Edits to a minibinder against a GntR family regulator

The target is a GntR family transcriptional regulator from Actinomycetes.

Target sequence: MSSPDVVVRLDPGAPEPPYEQVREAVRAQVDDGTLRPGTRLPPVRRLAETLGLAPGTVARAYKELEALGLIETRGRAGSVVTGGGVERAAREAATTYVGQARGLGLADDEVLELVRRTLRG

Starting binder sequence: SPNVDLAALRAVTAEFLRMLRRALRRLLYGSEDEEEEEEDEEEAEAARSMARDMMRWAFLWFRHKVRALLQ

Predicted starting complex, target first:
Amino acid sequence: MSSPDVVVRLDPGAPEPPYEQVREAVRAQVDDGTLRPGTRLPPVRRLAETLGLAPGTVARAYKELEALGLIETRGRAGSVVTGGGVERAAREAATTYVGQARGLGLADDEVLELVRRTLRG
Amino acid sequence: SPNVDLAALRAVTAEFLRMLRRALRRLLYGSEDEEEEEEDEEEAEAARSMARDMMRWAFLWFRHKVRALLQ
Repeated sequence: MSSPDVVVRLDPGAPEPPYEQVREAVRAQVDDGTLRPGTRLPPVRRLAETLGLAPGTVARAYKELEALGLIETRGRAGSVVTGGGVERAAREAATTYVGQARGLGLADDEVLELVRRTLRG
Repeated sequence: SPNVDLAALRAVTAEFLRMLRRALRRLLYGSEDEEEEEEDEEEAEAARSMARDMMRWAFLWFRHKVRALLQ
């Protein structure tokens, strides 16, 4: 692997099955910017071997990431992180904020004003 | 004679059983969002091997949690 390291660590203390842990580890690294658009993921067999998982387990995780728009298959280039991950992460953050603010009883203009103030600080 | 929190043990056991049920559904039904018959055998084996990973992980998780409760 000559690209930025893809870090996947399976946690036996977590109830999620291995394919979900692989999917979420990659998703989190896309969302926090560690894996940038254009980054190449390890081939399925390579990652499965590294993690001690069946290739089908890792293949399922990659398939789910592709369905989410976070990666795409580019022929011989393999699975590659898309630019859509940043945009999706930003939308999810905004949706979460709006929901929480509305739950606190803020009107739409108050929701917007808090964002403006945060951007200034 | 360690102290055992029975409520915590019941919760861990219930979650373990949910994890096993999820793995069993994958084993019995494979991929429910798959419909290609031509690759049925290869996809079926991939689904079975994934379900085995899920079951192995469920047992590792369960052992980890029970050990923590008994300490």

Every structure and every effect described here comes from a computer prediction of the interface, and none has been measured.

The first variant carries M50D, and the modelled interface deteriorates sharply. In the starting design, M50 on the binder's second helix lies against target Y19, T57 and R60. Aspartate is shorter and charged, so lost nonpolar contact may be the cost in this setting, but the variant cannot be placed reliably on the target. The starting design remains the best design so far.

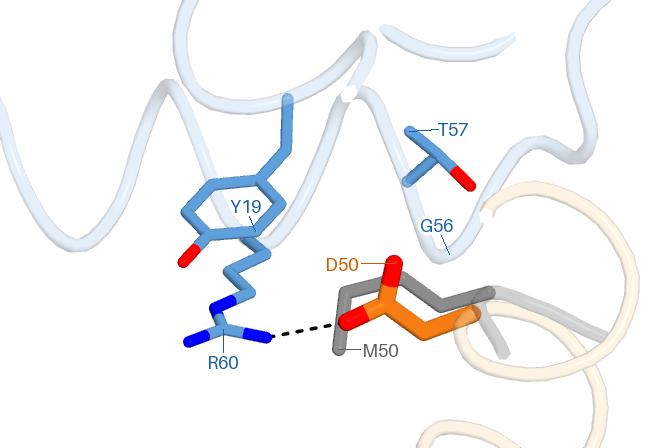
Binder edit M50D is shown with the old side chain in gray, the new one in orange, and target Y19, G56, T57 and R60 in blue. These views use one predicted model apiece and draw its polar contacts as dashes; the text counts only contacts that most of the models share.

With R56L+L60F+H64S, the modelled interface deteriorates greatly. All three sites lie on the second helix, where binder R56 hydrogen bonds to the backbone of target G52, L60 grazes target P12, and H64 rests on target G13. A leucine side chain cannot make that hydrogen bond, but the variant's binding geometry is uncertain and no single edit can be blamed.

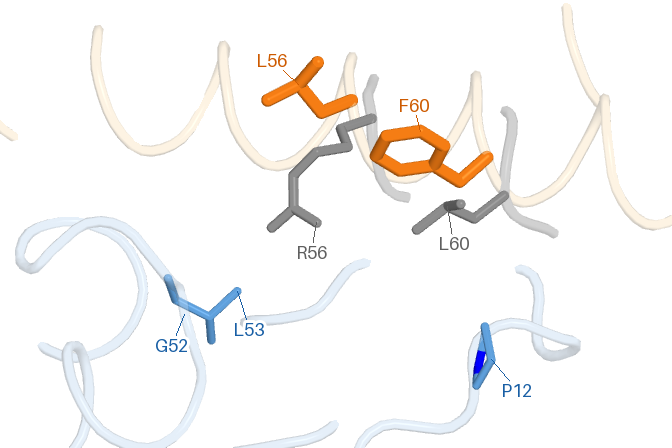
Binder edits R56L and L60F appear with target P12, G52 and L53.

E15T improves the modelled interface and is carried forward. On the binder's first helix, glutamate lies against target P15, whereas the shorter threonine hardly reaches it. Elsewhere, binder W57 gains hydrogen bonds to the backbone of target A14 and E16, and binder H64 meets target P12, while binder R56 loses its bond to target G52. The smaller side chain may let this target loop settle better against the second helix.

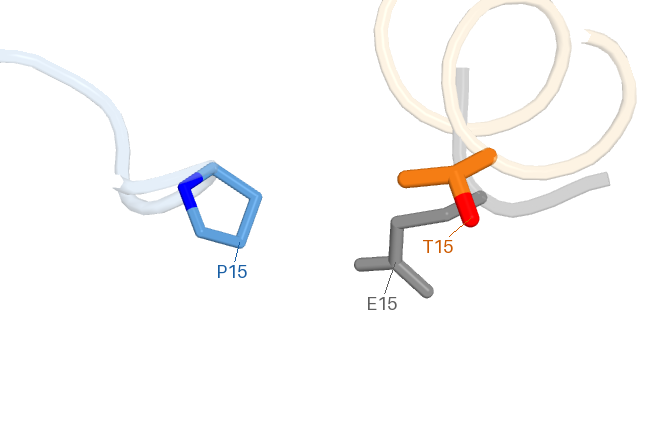
Binder edit E15T is drawn beside target P15.

K65Y makes the modelled interface deteriorate severely and is dropped. Binder K65, on the second helix, only brushes target G13. A rigid aromatic ring may be harder to fit beside this loop than a flexible lysine, although the prediction gives no dependable arrangement in which to check this.

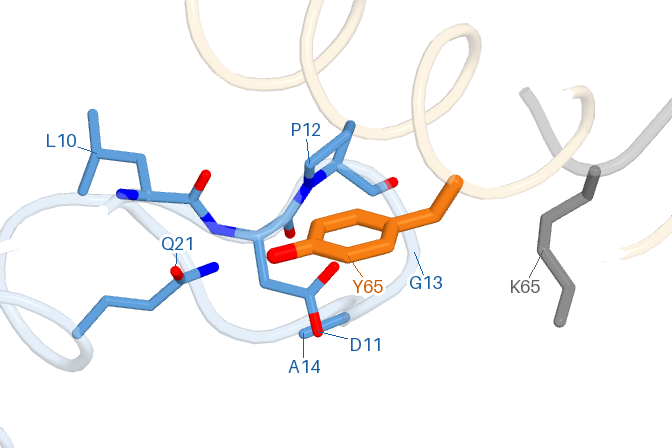
Binder edit K65Y, overlaid on the earlier design's pose, is shown with target L10 through A14 and Q21.

After M19R, the modelled interface deteriorates markedly. In the best design so far, M19 on the first helix touches the ring of target P15, a natural pairing of nonpolar surfaces. Arginine brings extra length and a charge that needs water or a polar partner. That mismatch is a plausible cause, though the new contacts cannot be assigned.

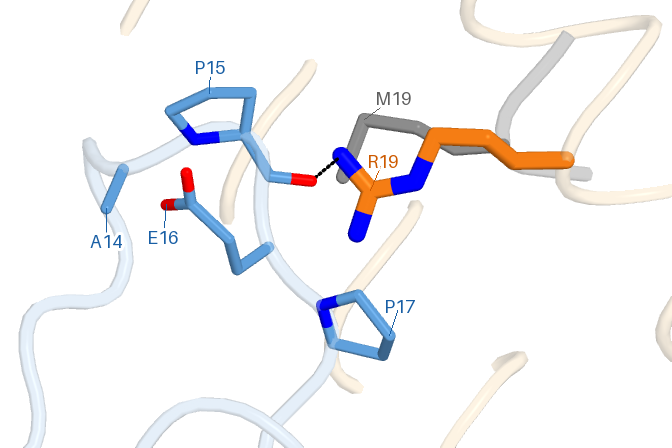
Binder edit M19R appears with target A14, P15, E16 and P17.

The variant R22G shows a large deterioration of the modelled interface. From the first helix, binder R22 hydrogen bonds to target Y19 and forms a salt bridge with target E20. Glycine keeps no lasting contact, and binder W57 also loses its bond to target A14. The missing polar interactions probably account for much of the result, and glycine may loosen the helix as well.

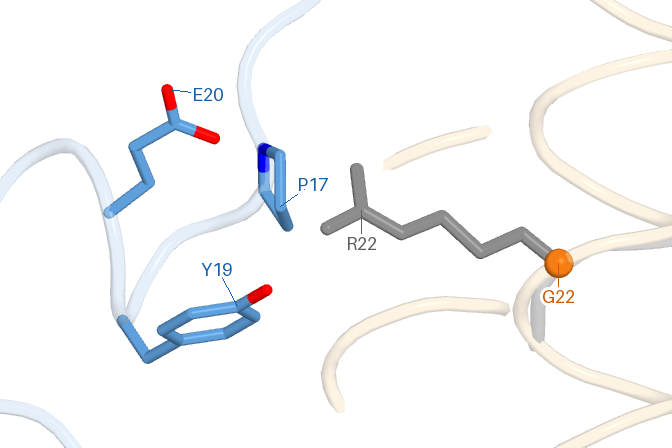
Binder edit R22G is shown with target P17, Y19 and E20.

Under T13I+M54Q+W61Y, the modelled interface deteriorates strongly. Binder position 13 has no stable target contact with either side chain. On the second helix, Q54 keeps methionine's contacts with target P17 and Y19, and Y61 still covers target G13, A14 and P15 but lacks tryptophan's hydrogen bond to the G13 backbone. Binder W57 loses its bonds to target A14 and E16, while binder R56 regains target G52. These shifts do not single out a responsible edit, and the E15T design stands.

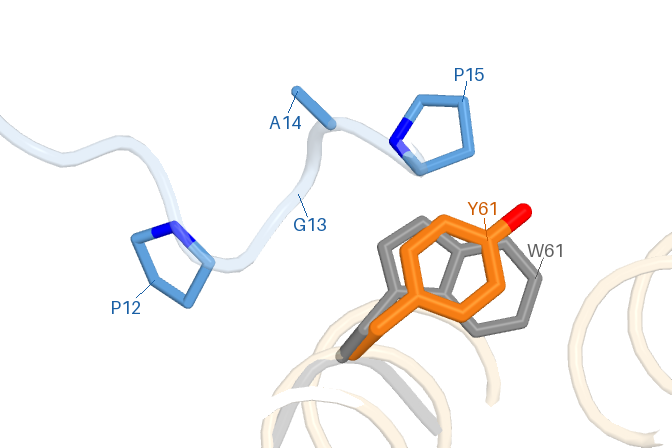
Binder edit W61Y is drawn with target P12, G13, A14 and P15.

With R26D, the modelled interface deteriorates. Binder R26, on the first helix, sits near the like charge of target R60. Aspartate turns this into a salt bridge and also hydrogen bonds to target Y19. Binder R56 recovers its bond to target G52, and binder H64 loses touch with target P12. The local chemistry looks favorable, so the contacts do not explain the outcome. The binder keeps R26.

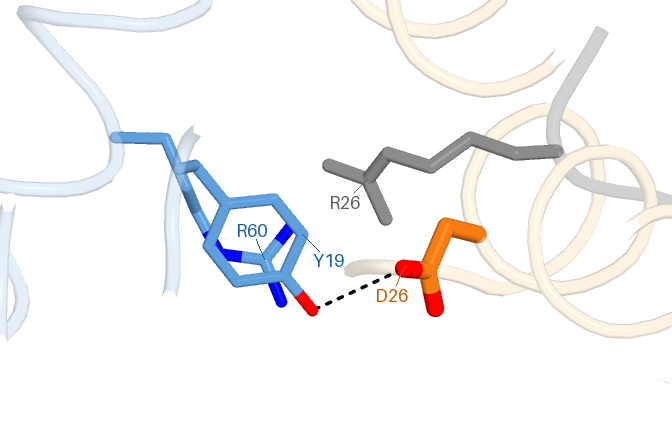
Binder edit R26D appears with target Y19 and R60.

M19L+R22K+A46R causes the modelled interface to deteriorate steeply, leaving no trustworthy placement of the binder. Beforehand, binder M19 touches target P15, R22 bonds to target Y19 and E20, and A46 on the second helix just reaches target G56. Lysine keeps the charge of arginine but lacks its broad array of hydrogen bond donors, leucine branches where methionine is slender, and R46 adds bulk. Any of these could contribute.

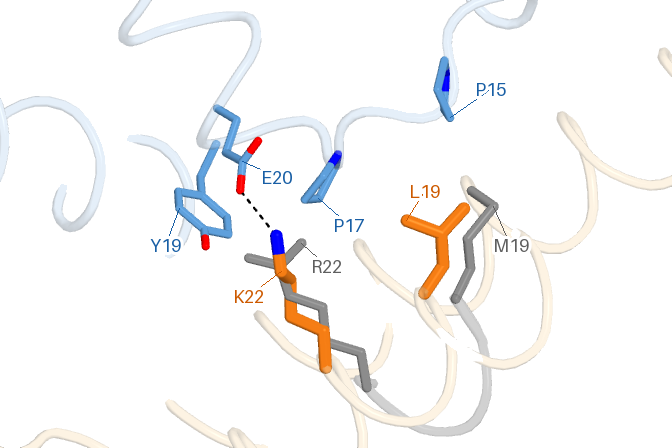
Binder edits R22K and M19L are shown with target P15, P17, Y19 and E20.

With S49E+W61Y, the modelled interface improves, and both edits join E15T in the best design so far. On the second helix, S49 only skims target A54, G56 and T57. Glutamate rests against target A54 and hydrogen bonds to the backbone of target G56, near the start of a helix, where exposed amide groups generally suit a carboxylate. Binder Y61 keeps the contacts with target G13, A14 and P15, without the hydrogen bond. Binder R56 regains target G52, while binder W57 loses its contact with target D11 and its bonds to target A14 and E16. The glutamate is a plausible source of the gain, but neither edit is tested alone.

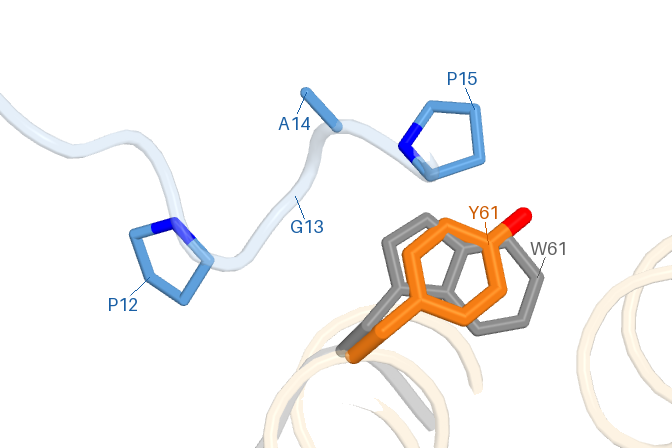
Binder edit W61Y is shown beside target P12, G13, A14 and P15.

R26V+E35V+D53T brings a severe deterioration of the modelled interface, and the new contacts are uncertain. Binder D53, on the second helix, touches target L53 and hydrogen bonds to target T57 and the A54 backbone. Neutral, branched threonine may be unable to reproduce that network. However, valine also cannot keep the hydrogen bond that binder R26 now makes to target Y19, and binder E35, in a loop without stable target contact, changes too.

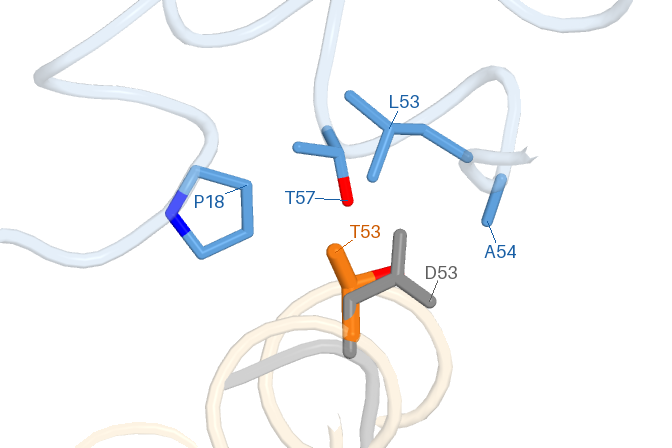
Binder edit D53T, overlaid on the earlier design's pose, appears with target P18, L53, A54 and T57.

For L27R+E32G, the modelled interface deteriorates greatly. Binder position 27 is on the first helix and position 32 is in a loop, and neither holds a contact with the target before or after. The contacts therefore offer no explanation, although an effect on the binder's own fold is possible.

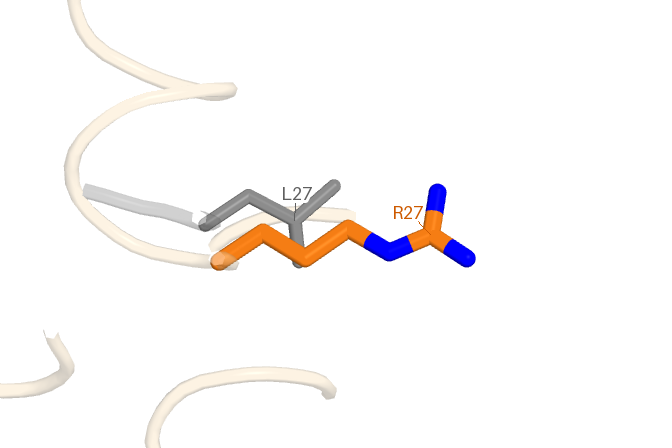
Binder edit L27R is shown with no target residue near enough to draw.

The combination E49S+M50D+Y61W makes the modelled interface deteriorate sharply. Binder S49 gives up the hydrogen bond to target G56, while W61 restores the one to target G13. Binder D50 stays against target T57 and forms a salt bridge with target R60, but loses methionine's contact with target Y19. Elsewhere, binder E43 pairs with target K63, and binder R56 releases target G52. The new polar contacts apparently fail to offset the losses, and the best design so far is unchanged.

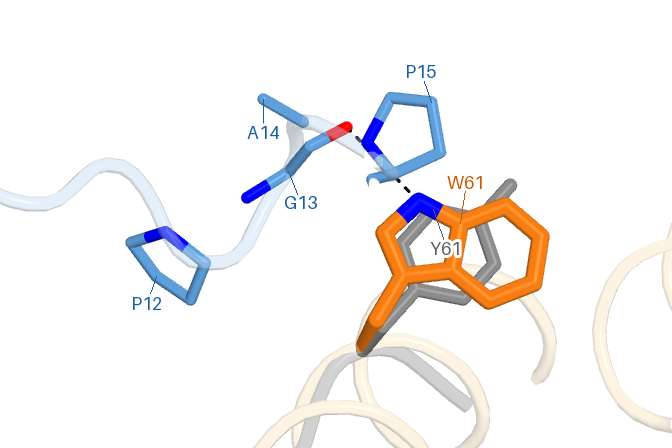
Binder edit Y61W is drawn with target P12, G13, A14 and P15.

Following M19L+W57Y+Y61W, the modelled interface deteriorates heavily. Binder L19 still touches target P15. On the second helix, Y57 keeps tryptophan's contacts with target L10, P12 and P18 and adds target L53, and W61 hydrogen bonds to target G13. Only the contact of binder H64 with target P12 disappears, which hardly explains so large an effect.

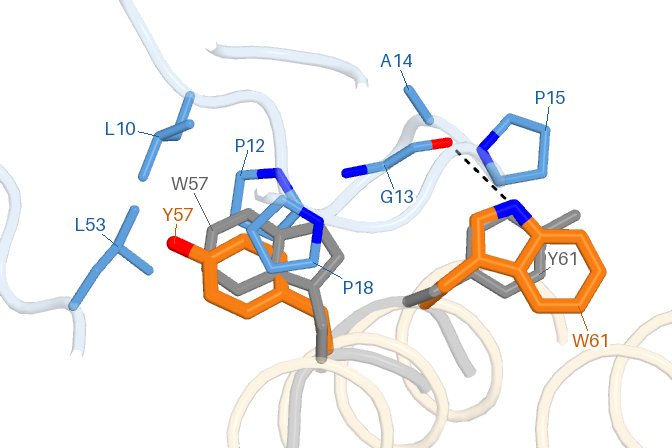
Binder edits W57Y and Y61W appear with target L10, P12 through P15, P18 and L53.

M50D+M54Q+H64V improves the modelled interface, and all three edits are carried forward. Binder D50 trades methionine's contacts with target Y19, T57 and R60 for a salt bridge to that arginine. Binder Q54 stays against target P17 and Y19, and V64 keeps target P12 while leaving G13. In addition, binder R26 meets target R60, binder E43 pairs with target K63, and binder E49 settles against target G56. Both earlier variants containing D50 have S49 and W61, so its value may depend on E49, Y61 or the accompanying edits. Q54 likewise appears earlier in a discarded variant, and the gain can be assigned only to the combination.

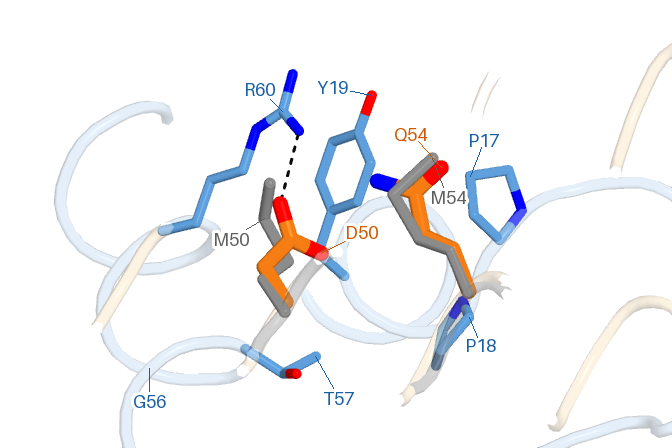
Binder edits M50D and M54Q are shown with target P17, P18, Y19, G56, T57 and R60.

With A46D+A68E, the modelled interface is essentially unchanged, and neither edit is kept. On the second helix, D46 lies against target G56, which alanine only grazes, but it gains no hydrogen bond or salt bridge. Binder position 68 has no lasting target contact in either form. Both sites seem to tolerate an acidic side chain without clear benefit.

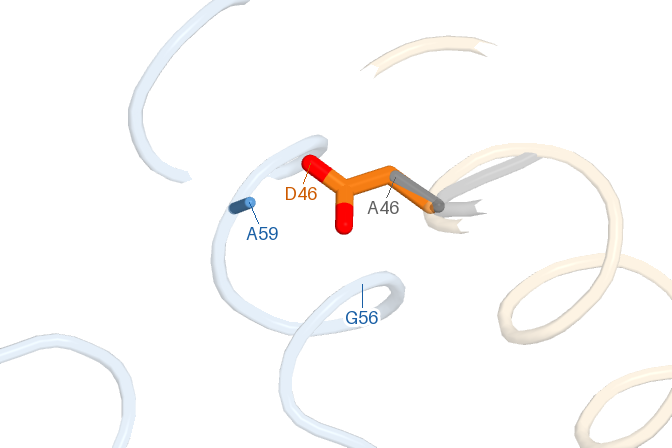
Binder edit A46D is drawn with target G56 and A59.

The best design overall carries E15T+S49E+M50D+M54Q+W61Y+H64V. Its modelled interface is greatly improved over the start and is predicted with confidence.

Final binder sequence: SPNVDLAALRAVTATFLRMLRRALRRLLYGSEDEEEEEEDEEEAEAAREDARDQMRWAFLYFRVKVRALLQ

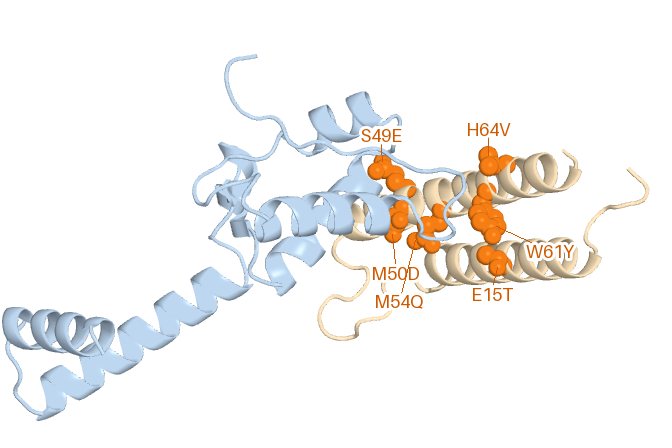
The whole final complex is shown with the target in pale blue, the binder in pale orange, and side chains that differ from the start as orange spheres.

The predictions favor a binder that covers the target's proline-rich stretch from L10 to P18 with aromatic and nonpolar side chains. Binder W57 lies against target L10, D11, P12 and P18, Y61 covers target G13 through P15, M19 meets target P15, and L60 and V64 meet target P12. Threonine is preferred to glutamate at binder position 15. Next to this patch, binder R22 bonds to target Y19 and E20, and binder Q54 rests on target P17 and Y19.

Along the target's stretch from G52 to K63, the predictions favor mostly acidic partners. Binder D53 hydrogen bonds to target A54 and T57, binder E49 to the backbone of target G56, and binder R56 to that of target G52. Binder E43 and D50 form salt bridges with target K63 and R60 respectively, although D50 is favored only in the design that also has E49, Q54, Y61 and V64.

The predictions disfavor arginine at binder position 19, glycine at 22, aspartate at 26 and tyrosine at 65. Replacing binder D53, R56 or W57, or the noncontacting L27 and E32, also calls for caution, though that evidence comes only from combined edits. A new salt bridge does not by itself ensure a better modelled interface, so each charge is best judged together with its neighbors.